# Fitting a helical minibinder to the ribonuclease VapC

A surface that mixes oily and charged side chains poses an awkward problem: a binder has to shield the first kind from water without stranding the second. This site on ribonuclease VapC, from an unclassified Elusimicrobiota bacterium, was such a surface, with aromatic and aliphatic residues lying among acids and lysines. The structures here were all computed, and every verdict on binding is a prediction from those models, not a measurement.

Target sequence: MKIIDASVICKWYIPEDGTPEALALLEDFTCKVERFAAPDLALYELASALRHNKNISFAKVASALENFVSLGIEIVAPNVALIKKAAQLAFTYNITIYDAVYAALAESLGCDFITADKKLHKKLSSLSFVKML

Starting binder, 76 residues: MKKDKKKAEYMAEQLFRILKRVSKESKKDPKSGDDPEKAEEKEKGKKALKKLLKIVKNYILDEEGQKKFDKIMKKL

Structure prediction before any mutation:
């Protein structure tokens, strides 16, 4: 089990730096070598990340979102315990709760969080389970 | 963000390789794959990957890349 965020997922749909590494994770998932999960916030962040690409159309964003959901990656709804943990991490590391929820979910499941966001990774660098893509 | 032809074609090539590998592995062990729920899940994953390839074809590849894509898809 590994947690992924929109910075990783977006690279499955948009060719950019890091796409080769992100596609290796997609291979691990589709070959059932690895399981992935994400908080439900990841759906909103994926839509936003896709929309901000210069050459993107609504048709492509809609198709990508439908495709992502159909992959069958586990989408985790929040509970109070998860949000309290995210808040604790947000205060400790001076990050948003929105960024912290990925690390909070990974910690609660005892697994790695993989991100392509260099700034977030740097801020969480003391957490050994937070990995750069 | 600039998308270049090489990155788009690489993306398509890797997705084809992944689809081929997933298709091979779903045929590899019919004896342990008798669980209908597991068989359905594997087929959903293959279907989603084929749809992702169509997204790459329709929205990322140029006409030359689309012709290469169609030729490769015929063999799968």
């Amino acid at each position: 089990m590994k947690i992924i965020d929109a910075s990783v997922i977006c690279k499955w749909y948009i060719p950019e730096d890091g796409t080769p590494e992100a596609l290796a994770l997609l291979e691990d998932f589709t070959c059932k070598v690895e399981r992935f999960a994400a908080p439900d916030l990841a759906l909103y962040e994926l839509a936003s990340a896709l929309r901000h690409n210069k050459n993107i159309s609504f048709a492509k964003v809609a198709s990508a979102l439908e495709n992502f959901v159909s992959l069958g990656i586990e989408i985790v709804a929040p509970n109070v315990a998860l949000i309290k943990k995210a808040a604790q991490l947000a205060f400790t590391y001076n990050i948003t709760i929105y960024d912290a929820v990925y690390a909070a979910l990974a910690e609660s499941l005892g697994c790695d969080f993989i991100t392509a966001d260099k700034k977030l990774h740097k801020k969480l660098s003391s957490l050994s389970f937070v990995k750069m893509l | 963000m600039k998308k270049d032809k090489k990155k788009a074609e690489y993306m398509a090539e890797q997705l084809f390789r992944i689809l081929k590998r997933v298709s091979k592995e779903s045929k590899k062990d019919p004896k342990s794959g008798d669980d209908p729920e597991k068989a359905e899940e594997k087929e959903k994953g293959k279907k989603a990957l084929k749809k992702l390839l169509k997204i790459v074809k329709n929205y990322i590849l140029d006409e030359e890349g689309q012709k290469k894509f169609d030729k490769i898809m015929k063999k799968l």

At the outset, the binder's first helix lay along the target's Trp12, Tyr13, Pro15 and Leu23, with salt bridges to Asp17 and Glu27. Its second helix reached the target's Lys32 and the stretch from Ala59 to Leu71. Each mutant was compared with the parent, meaning the best design up to that point.

## 1. Met1→Leu

With Met1→Leu, predicted affinity held about level. Neither side chain made steady contact with the target from the binder's N-terminal loop. Elsewhere, binder Met11 picked up target Ile14, while binder Glu41 lost its salt bridge to target Lys32. The parent stayed.

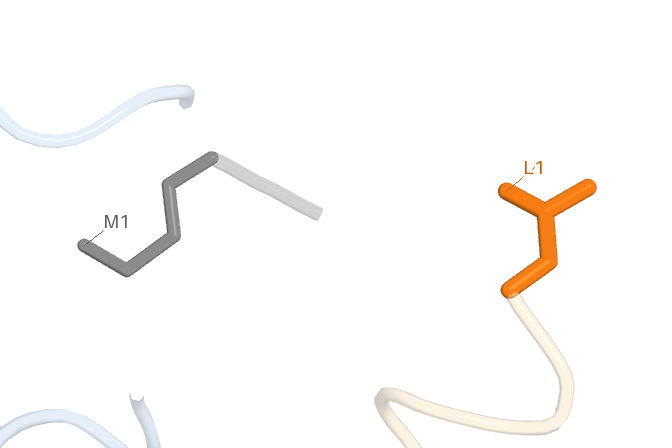
Met1→Leu, with the old binder overlaid on the new pose, the old side chain gray and the new one orange; target residues, blue in these close-ups, are too distant to appear. Dashes in these pictures mark polar contacts in a single prediction; the discussion ignores those that don't recur across predictions.

## 2. Ile55→Phe

The Ile55→Phe mutant was predicted to bind better and became the parent. On the second helix, isoleucine had rested against the target's Ser63 and Asn67. Phenylalanine kept Ser63 and reached Tyr13, Lys60 and Ala64, while binder Leu52 took up contact with Asn67. The broad ring probably covered more nonpolar surface, including the tyrosine ring and the carbon stem of the lysine.

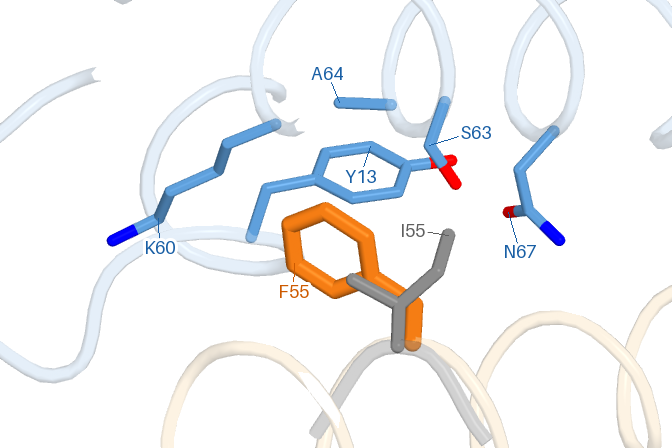
Ile55→Phe with target Tyr13, Lys60, Ser63, Ala64 and Asn67.

## 3. Lys3→Leu

Lys3→Leu left modelled affinity essentially unchanged. The lysine, early in the first helix, had no steady partner, and leucine only grazed the target's Ile14 and Pro15. So glancing a touch presumably buried little, and the mutation was set aside.

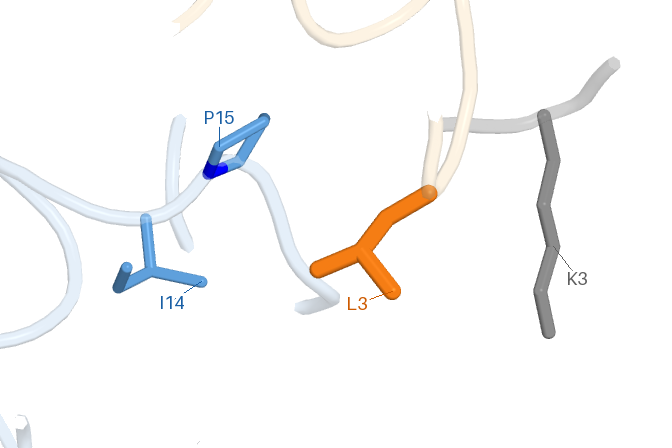
Lys3→Leu near target Ile14 and Pro15, with the old binder overlaid on the new pose.

## 4. Met11→Ile

For Met11→Ile, computed affinity fell sharply. Methionine had stretched from the first helix to the target's Trp12, Tyr13, Pro15 and Leu23. Isoleucine kept the last two and added Thr19, but lost both aromatics. Binder Leu15 also left target Leu23, though binder Ile60 gained target Tyr13. A short, branched side chain apparently could not reach where the long, flexible one had. The parent kept methionine.

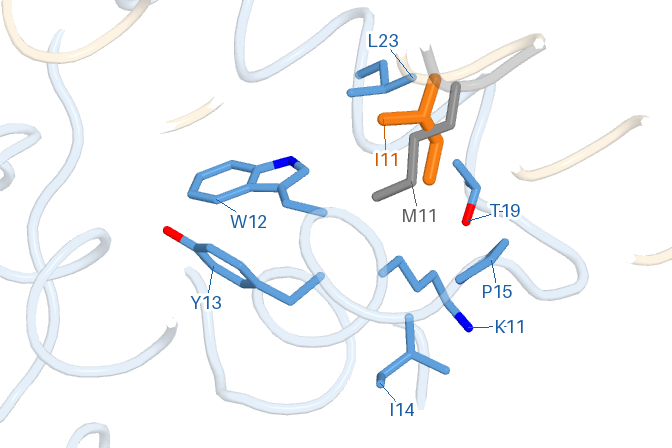
Met11→Ile among target residues including Trp12, Tyr13, Pro15, Thr19 and Leu23.

## 5. Gly45→Ile

The Gly45→Ile mutant was a keeper, with stronger predicted binding. Glycine had offered the target no steady contact from the second helix, whereas isoleucine settled against the target's Thr30 and Lys32. Both have nonpolar carbons that suit a hydrophobic neighbor, and replacing glycine may also have steadied the helix. This became the parent.

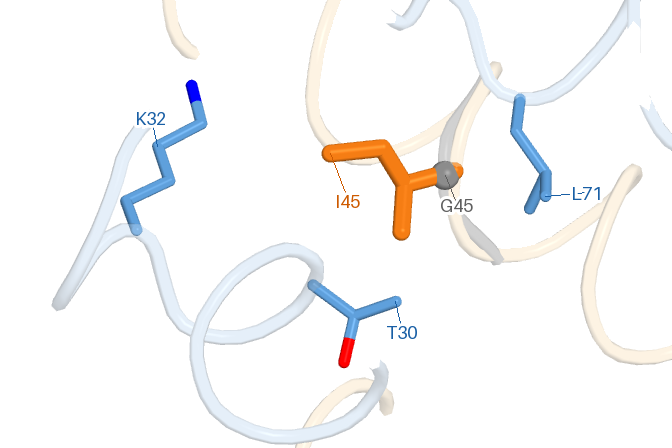
Gly45→Ile with target Thr30, Lys32 and Leu71.

## 6. Asp70→Thr

Asp70→Thr made little difference to expected affinity. The position lay on the third helix, where neither residue engaged the target. Removing the charge offered no evident advantage, so aspartate stayed.

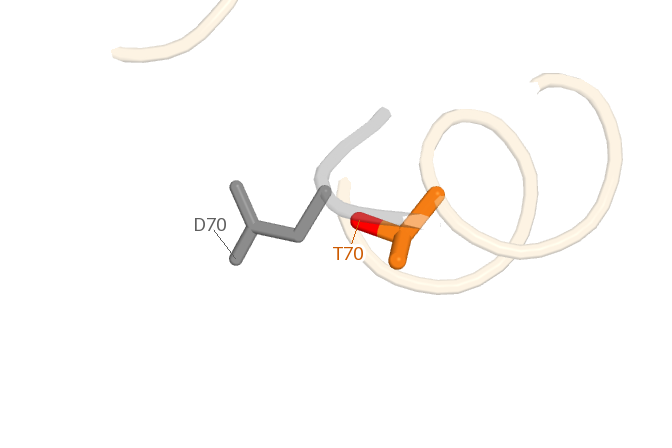
Asp70→Thr, with no target residue close enough to draw.

## 7. Lys44→Arg

After Lys44→Arg, predicted affinity was maintained. Lysine had made no lasting contact from the second helix, and arginine merely brushed the target's Ser70, Leu71 and Gly72. None of these offered a negative charge to pair with, and the parent was retained.

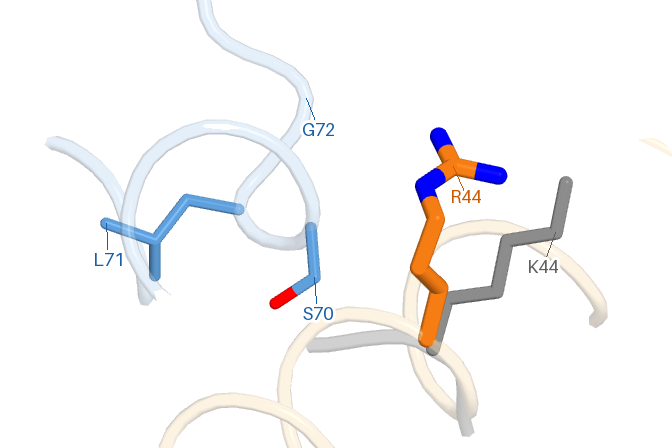
Lys44→Arg beside target Ser70, Leu71 and Gly72.

## 8. Ser26→Ala

The Ser26→Ala mutant brought neither gain nor loss in modelled binding. Alanine generally favors a helix more than serine does, but neither residue held the target from this spot on the first helix. Serine remained.

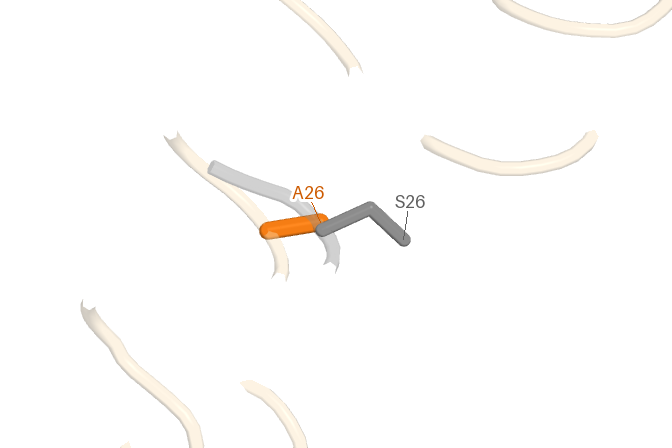
Ser26→Ala, with no target residue within drawing range.

## 9. Ile45→Arg

Ile45→Arg kept predicted affinity about where it was. In place of isoleucine's contacts with target Thr30 and Lys32, arginine lay against Phe29, Thr30 and Val33 and hydrogen-bonded to the backbone of Phe29 and Glu34.

The neighbors changed partners too. Binder Glu41 and Lys42 met target Val33, and binder Tyr59 met target Ser63. However, binder Val22 and Leu49 lost target Thr30, and the Glu41 salt bridge to target Lys32 broke. Gains and losses seemed to cancel, and isoleucine stayed.

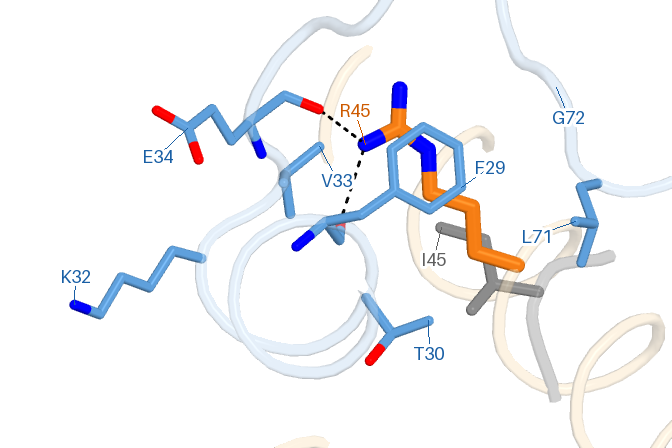
Ile45→Arg with target residues including Phe29, Thr30, Lys32, Val33 and Glu34.

## 10. Lys7→Pro and Gln14→Glu

With Lys7→Pro and Gln14→Glu together in the first helix, computed affinity barely moved. Lysine had leaned on the target's Pro15 and Glu16 and formed a salt bridge with Asp17; proline only skimmed Pro15. Glutamate preserved glutamine's contact with target Leu23 but put a negative charge near target Glu27. Both changes looked unfavorable, so the contacts did not explain the even result. Neither was tested alone or carried forward.

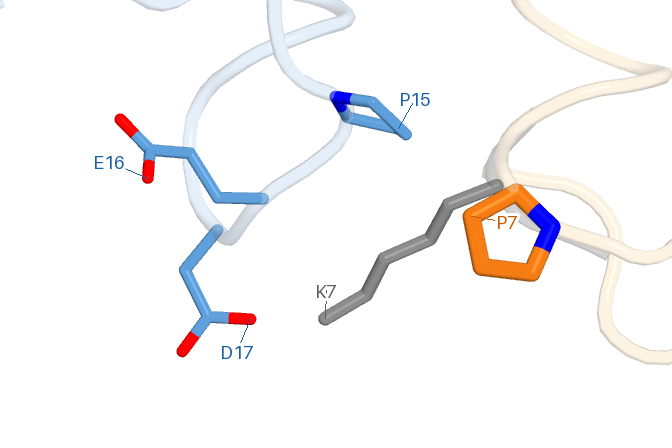
Lys7→Pro with target Pro15, Glu16 and Asp17.

## 11. Ala48→Tyr

The Ala48→Tyr mutant was dropped for weaker predicted binding. Alanine had sat on the second helix against the target's Ser70 and Leu71, with a backbone hydrogen bond to Asn67. Tyrosine hydrogen-bonded to Tyr13 and Asn67 and kept Leu71, but gave up Ser70. The ring may have been too bulky for a place where the helix ran so close to the target.

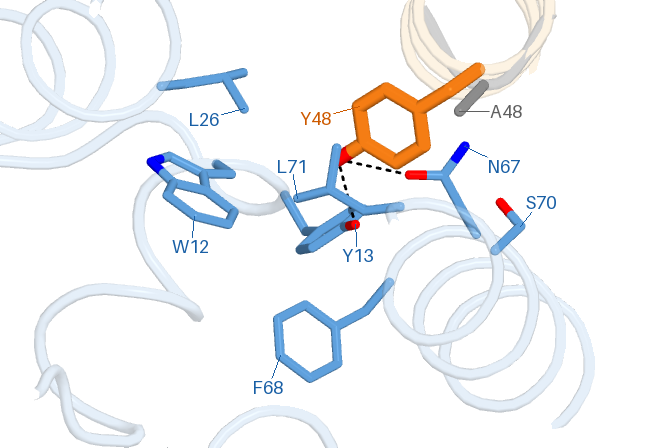
Ala48→Tyr among target residues including Tyr13, Asn67, Ser70 and Leu71.

## 12. Ile18→Phe

Ile18→Phe lowered modelled affinity. From the first helix, isoleucine had touched the target's Glu27, and phenylalanine added Leu23 and Leu26. Binder Tyr10 gained target Leu23, but binder Leu15 lost it, and binder Met11 traded target Trp12 for Thr19. The larger side chain seemed to win its contacts at its neighbors' expense, and it was not kept.

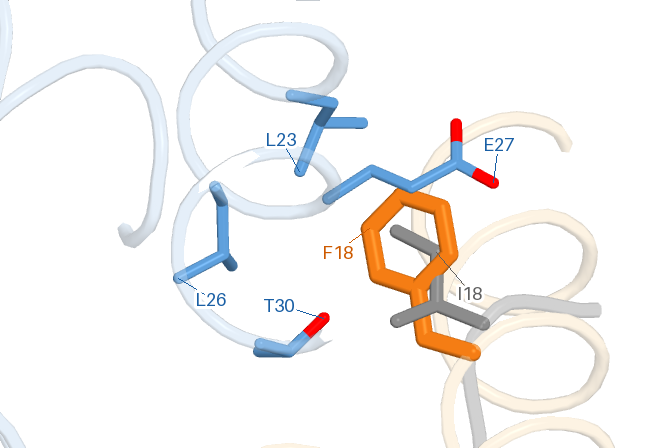
Ile18→Phe with target Leu23, Leu26, Glu27 and Thr30.

## 13. Ile18→Met

For Ile18→Met, predicted affinity worsened. Methionine also reached beyond the target's Glu27 to Leu23 and Leu26, while binder Leu15 lost target Leu23 and binder Val22 lost target Thr30. That both a rigid ring and a flexible chain displaced Leu15 suggested that extra reach here disturbed the surrounding fit. The compact isoleucine stayed.

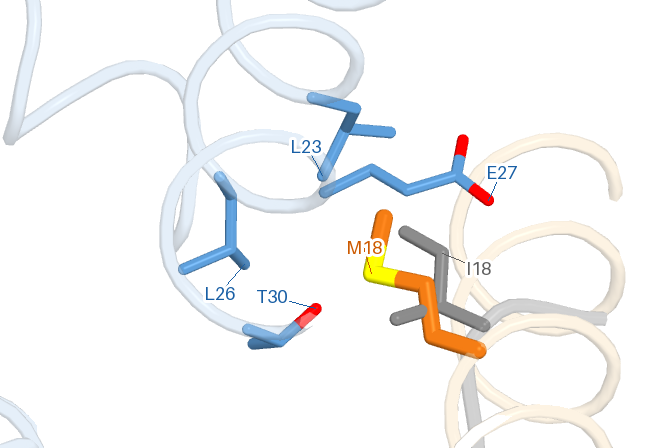
Ile18→Met with target Leu23, Leu26, Glu27 and Thr30.

## 14. Met1→Ser and Ile72→Leu

The mutant combining Met1→Ser and Ile72→Leu was predicted to bind better and became the parent. Neither position, in the N-terminal loop or the third helix, made steady contact with the target before or after, so the contacts offered no explanation. An effect on the binder's own fold was possible, but neither mutation could be credited individually.

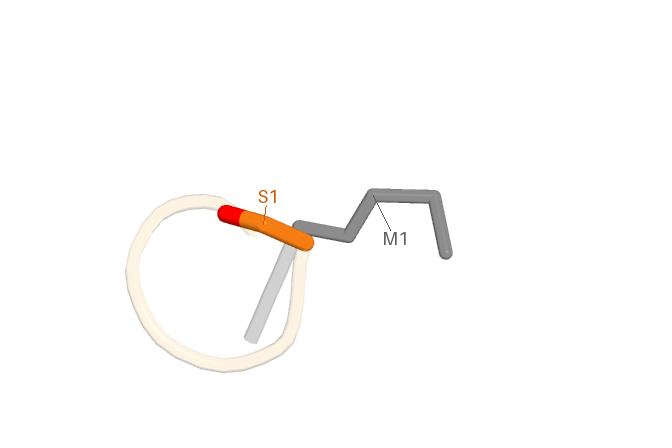
Met1→Ser, with no target residue near enough to show.

## 15. Met11→Ile

Made in this new parent, Met11→Ile cut expected affinity steeply. Methionine had contacted the target's Trp12, Tyr13, Pro15 and Thr19. Isoleucine held Pro15 and Thr19 and added Leu23, but again missed the aromatic pair, and binder Leu15 again lost target Leu23. The repeat strengthened the inference that methionine's reach mattered, and it was retained.

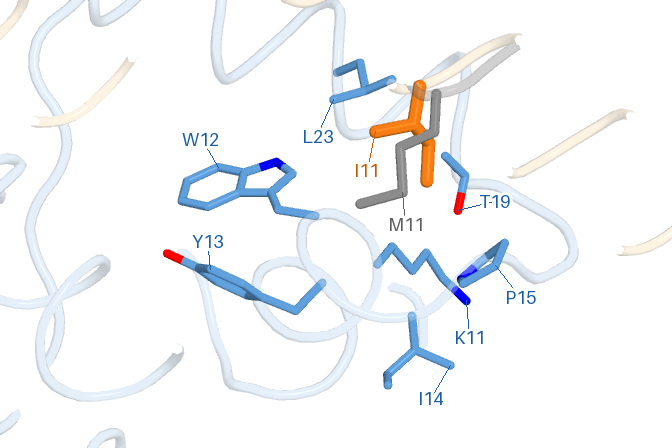
Met11→Ile with target residues including Trp12, Tyr13, Pro15, Thr19 and Leu23.

## 16. Ile45→Gln

With Ile45→Gln, computed affinity declined. Isoleucine had rested on the target's Thr30, whereas glutamine only flitted against Phe29, Thr30, Lys32 and Leu71. Binder Glu41 also stopped packing against target Lys32. Since arginine had been tolerated, polarity alone was an unlikely cause. Firm contact around Thr30, which isoleucine and arginine made but glycine and glutamine did not, fit the results better. Isoleucine stayed.

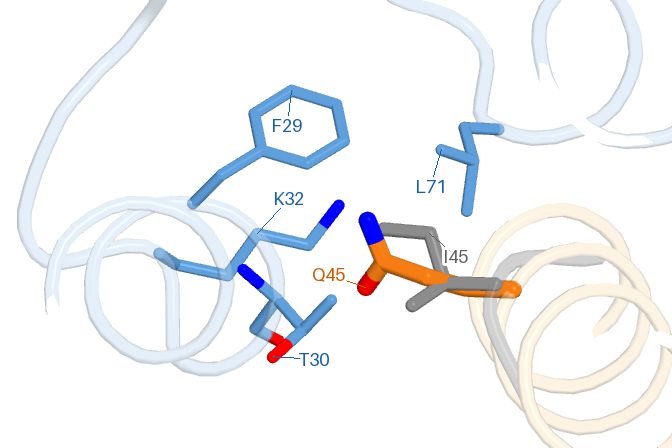
Ile45→Gln near target Phe29, Thr30, Lys32 and Leu71.

## 17. Leu52→Phe

The Leu52→Phe mutant bound less well in the model and was discarded. Leucine had met the target's Tyr13 and Asn67 from the second helix, and phenylalanine added Trp12, Leu26 and Leu71. Meanwhile, binder Met11 lost target Trp12 and Tyr13, and binder Ala48 lost target Ser70. The ring probably crowded methionine off the aromatic pair.

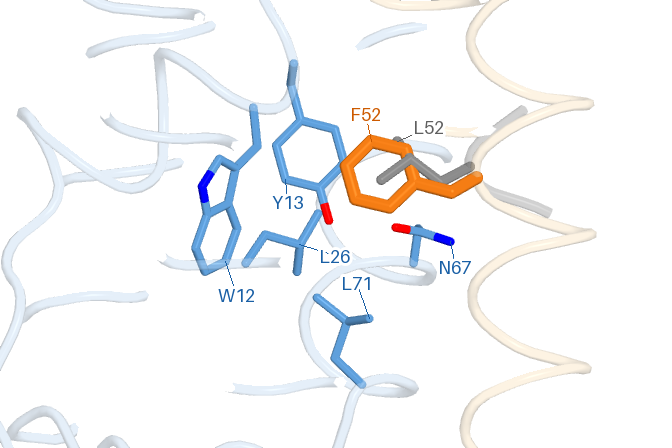
Leu52→Phe with target Trp12, Tyr13, Leu26, Asn67 and Leu71.

## What this target wanted

The best design came from mutant 14 and carried Met1→Ser, Gly45→Ile, Ile55→Phe and Ile72→Leu. It was predicted to bind far better than the starting binder, with a confidently modelled interface.

Final binder: SKKDKKKAEYMAEQLFRILKRVSKESKKDPKSGDDPEKAEEKEKIKKALKKLLKFVKNYILDEEGQKKFDKLMKKL

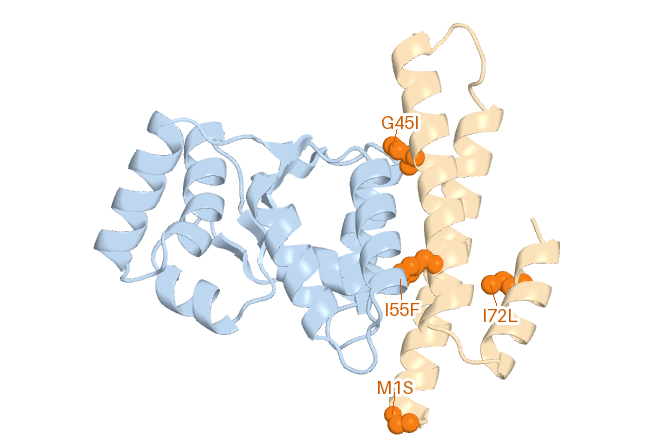
The whole final complex, with the target pale blue, the binder pale orange and side chains that differ from the start as orange spheres.

The predictions favored a long, flexible methionine at binder position 11, reaching the target's Trp12 and Tyr13, and an aromatic ring at 55, spanning the target's Tyr13, Lys60, Ser63 and Ala64. Binder position 45 did best with firm packing against target Thr30, from isoleucine or, about equally, arginine. Around these, the models preferred modest side chains on the binder: isoleucine at 18, alanine at 48 and leucine at 52.

Salt bridges completed the interface, joining binder Arg17 and Arg21 to target Glu27, binder Glu41 to target Lys32, and binder Lys7 to target Asp17. Their individual worth was not isolated, and the last two were each lost in mutants that held level.

The predictions argued against isoleucine at binder position 11, glycine or glutamine at 45, and added bulk at 18, 48 or 52. Above all, they disfavored side chains whose new contacts came with pulling binder Met11 off the target's aromatic pair or binder Leu15 off target Leu23.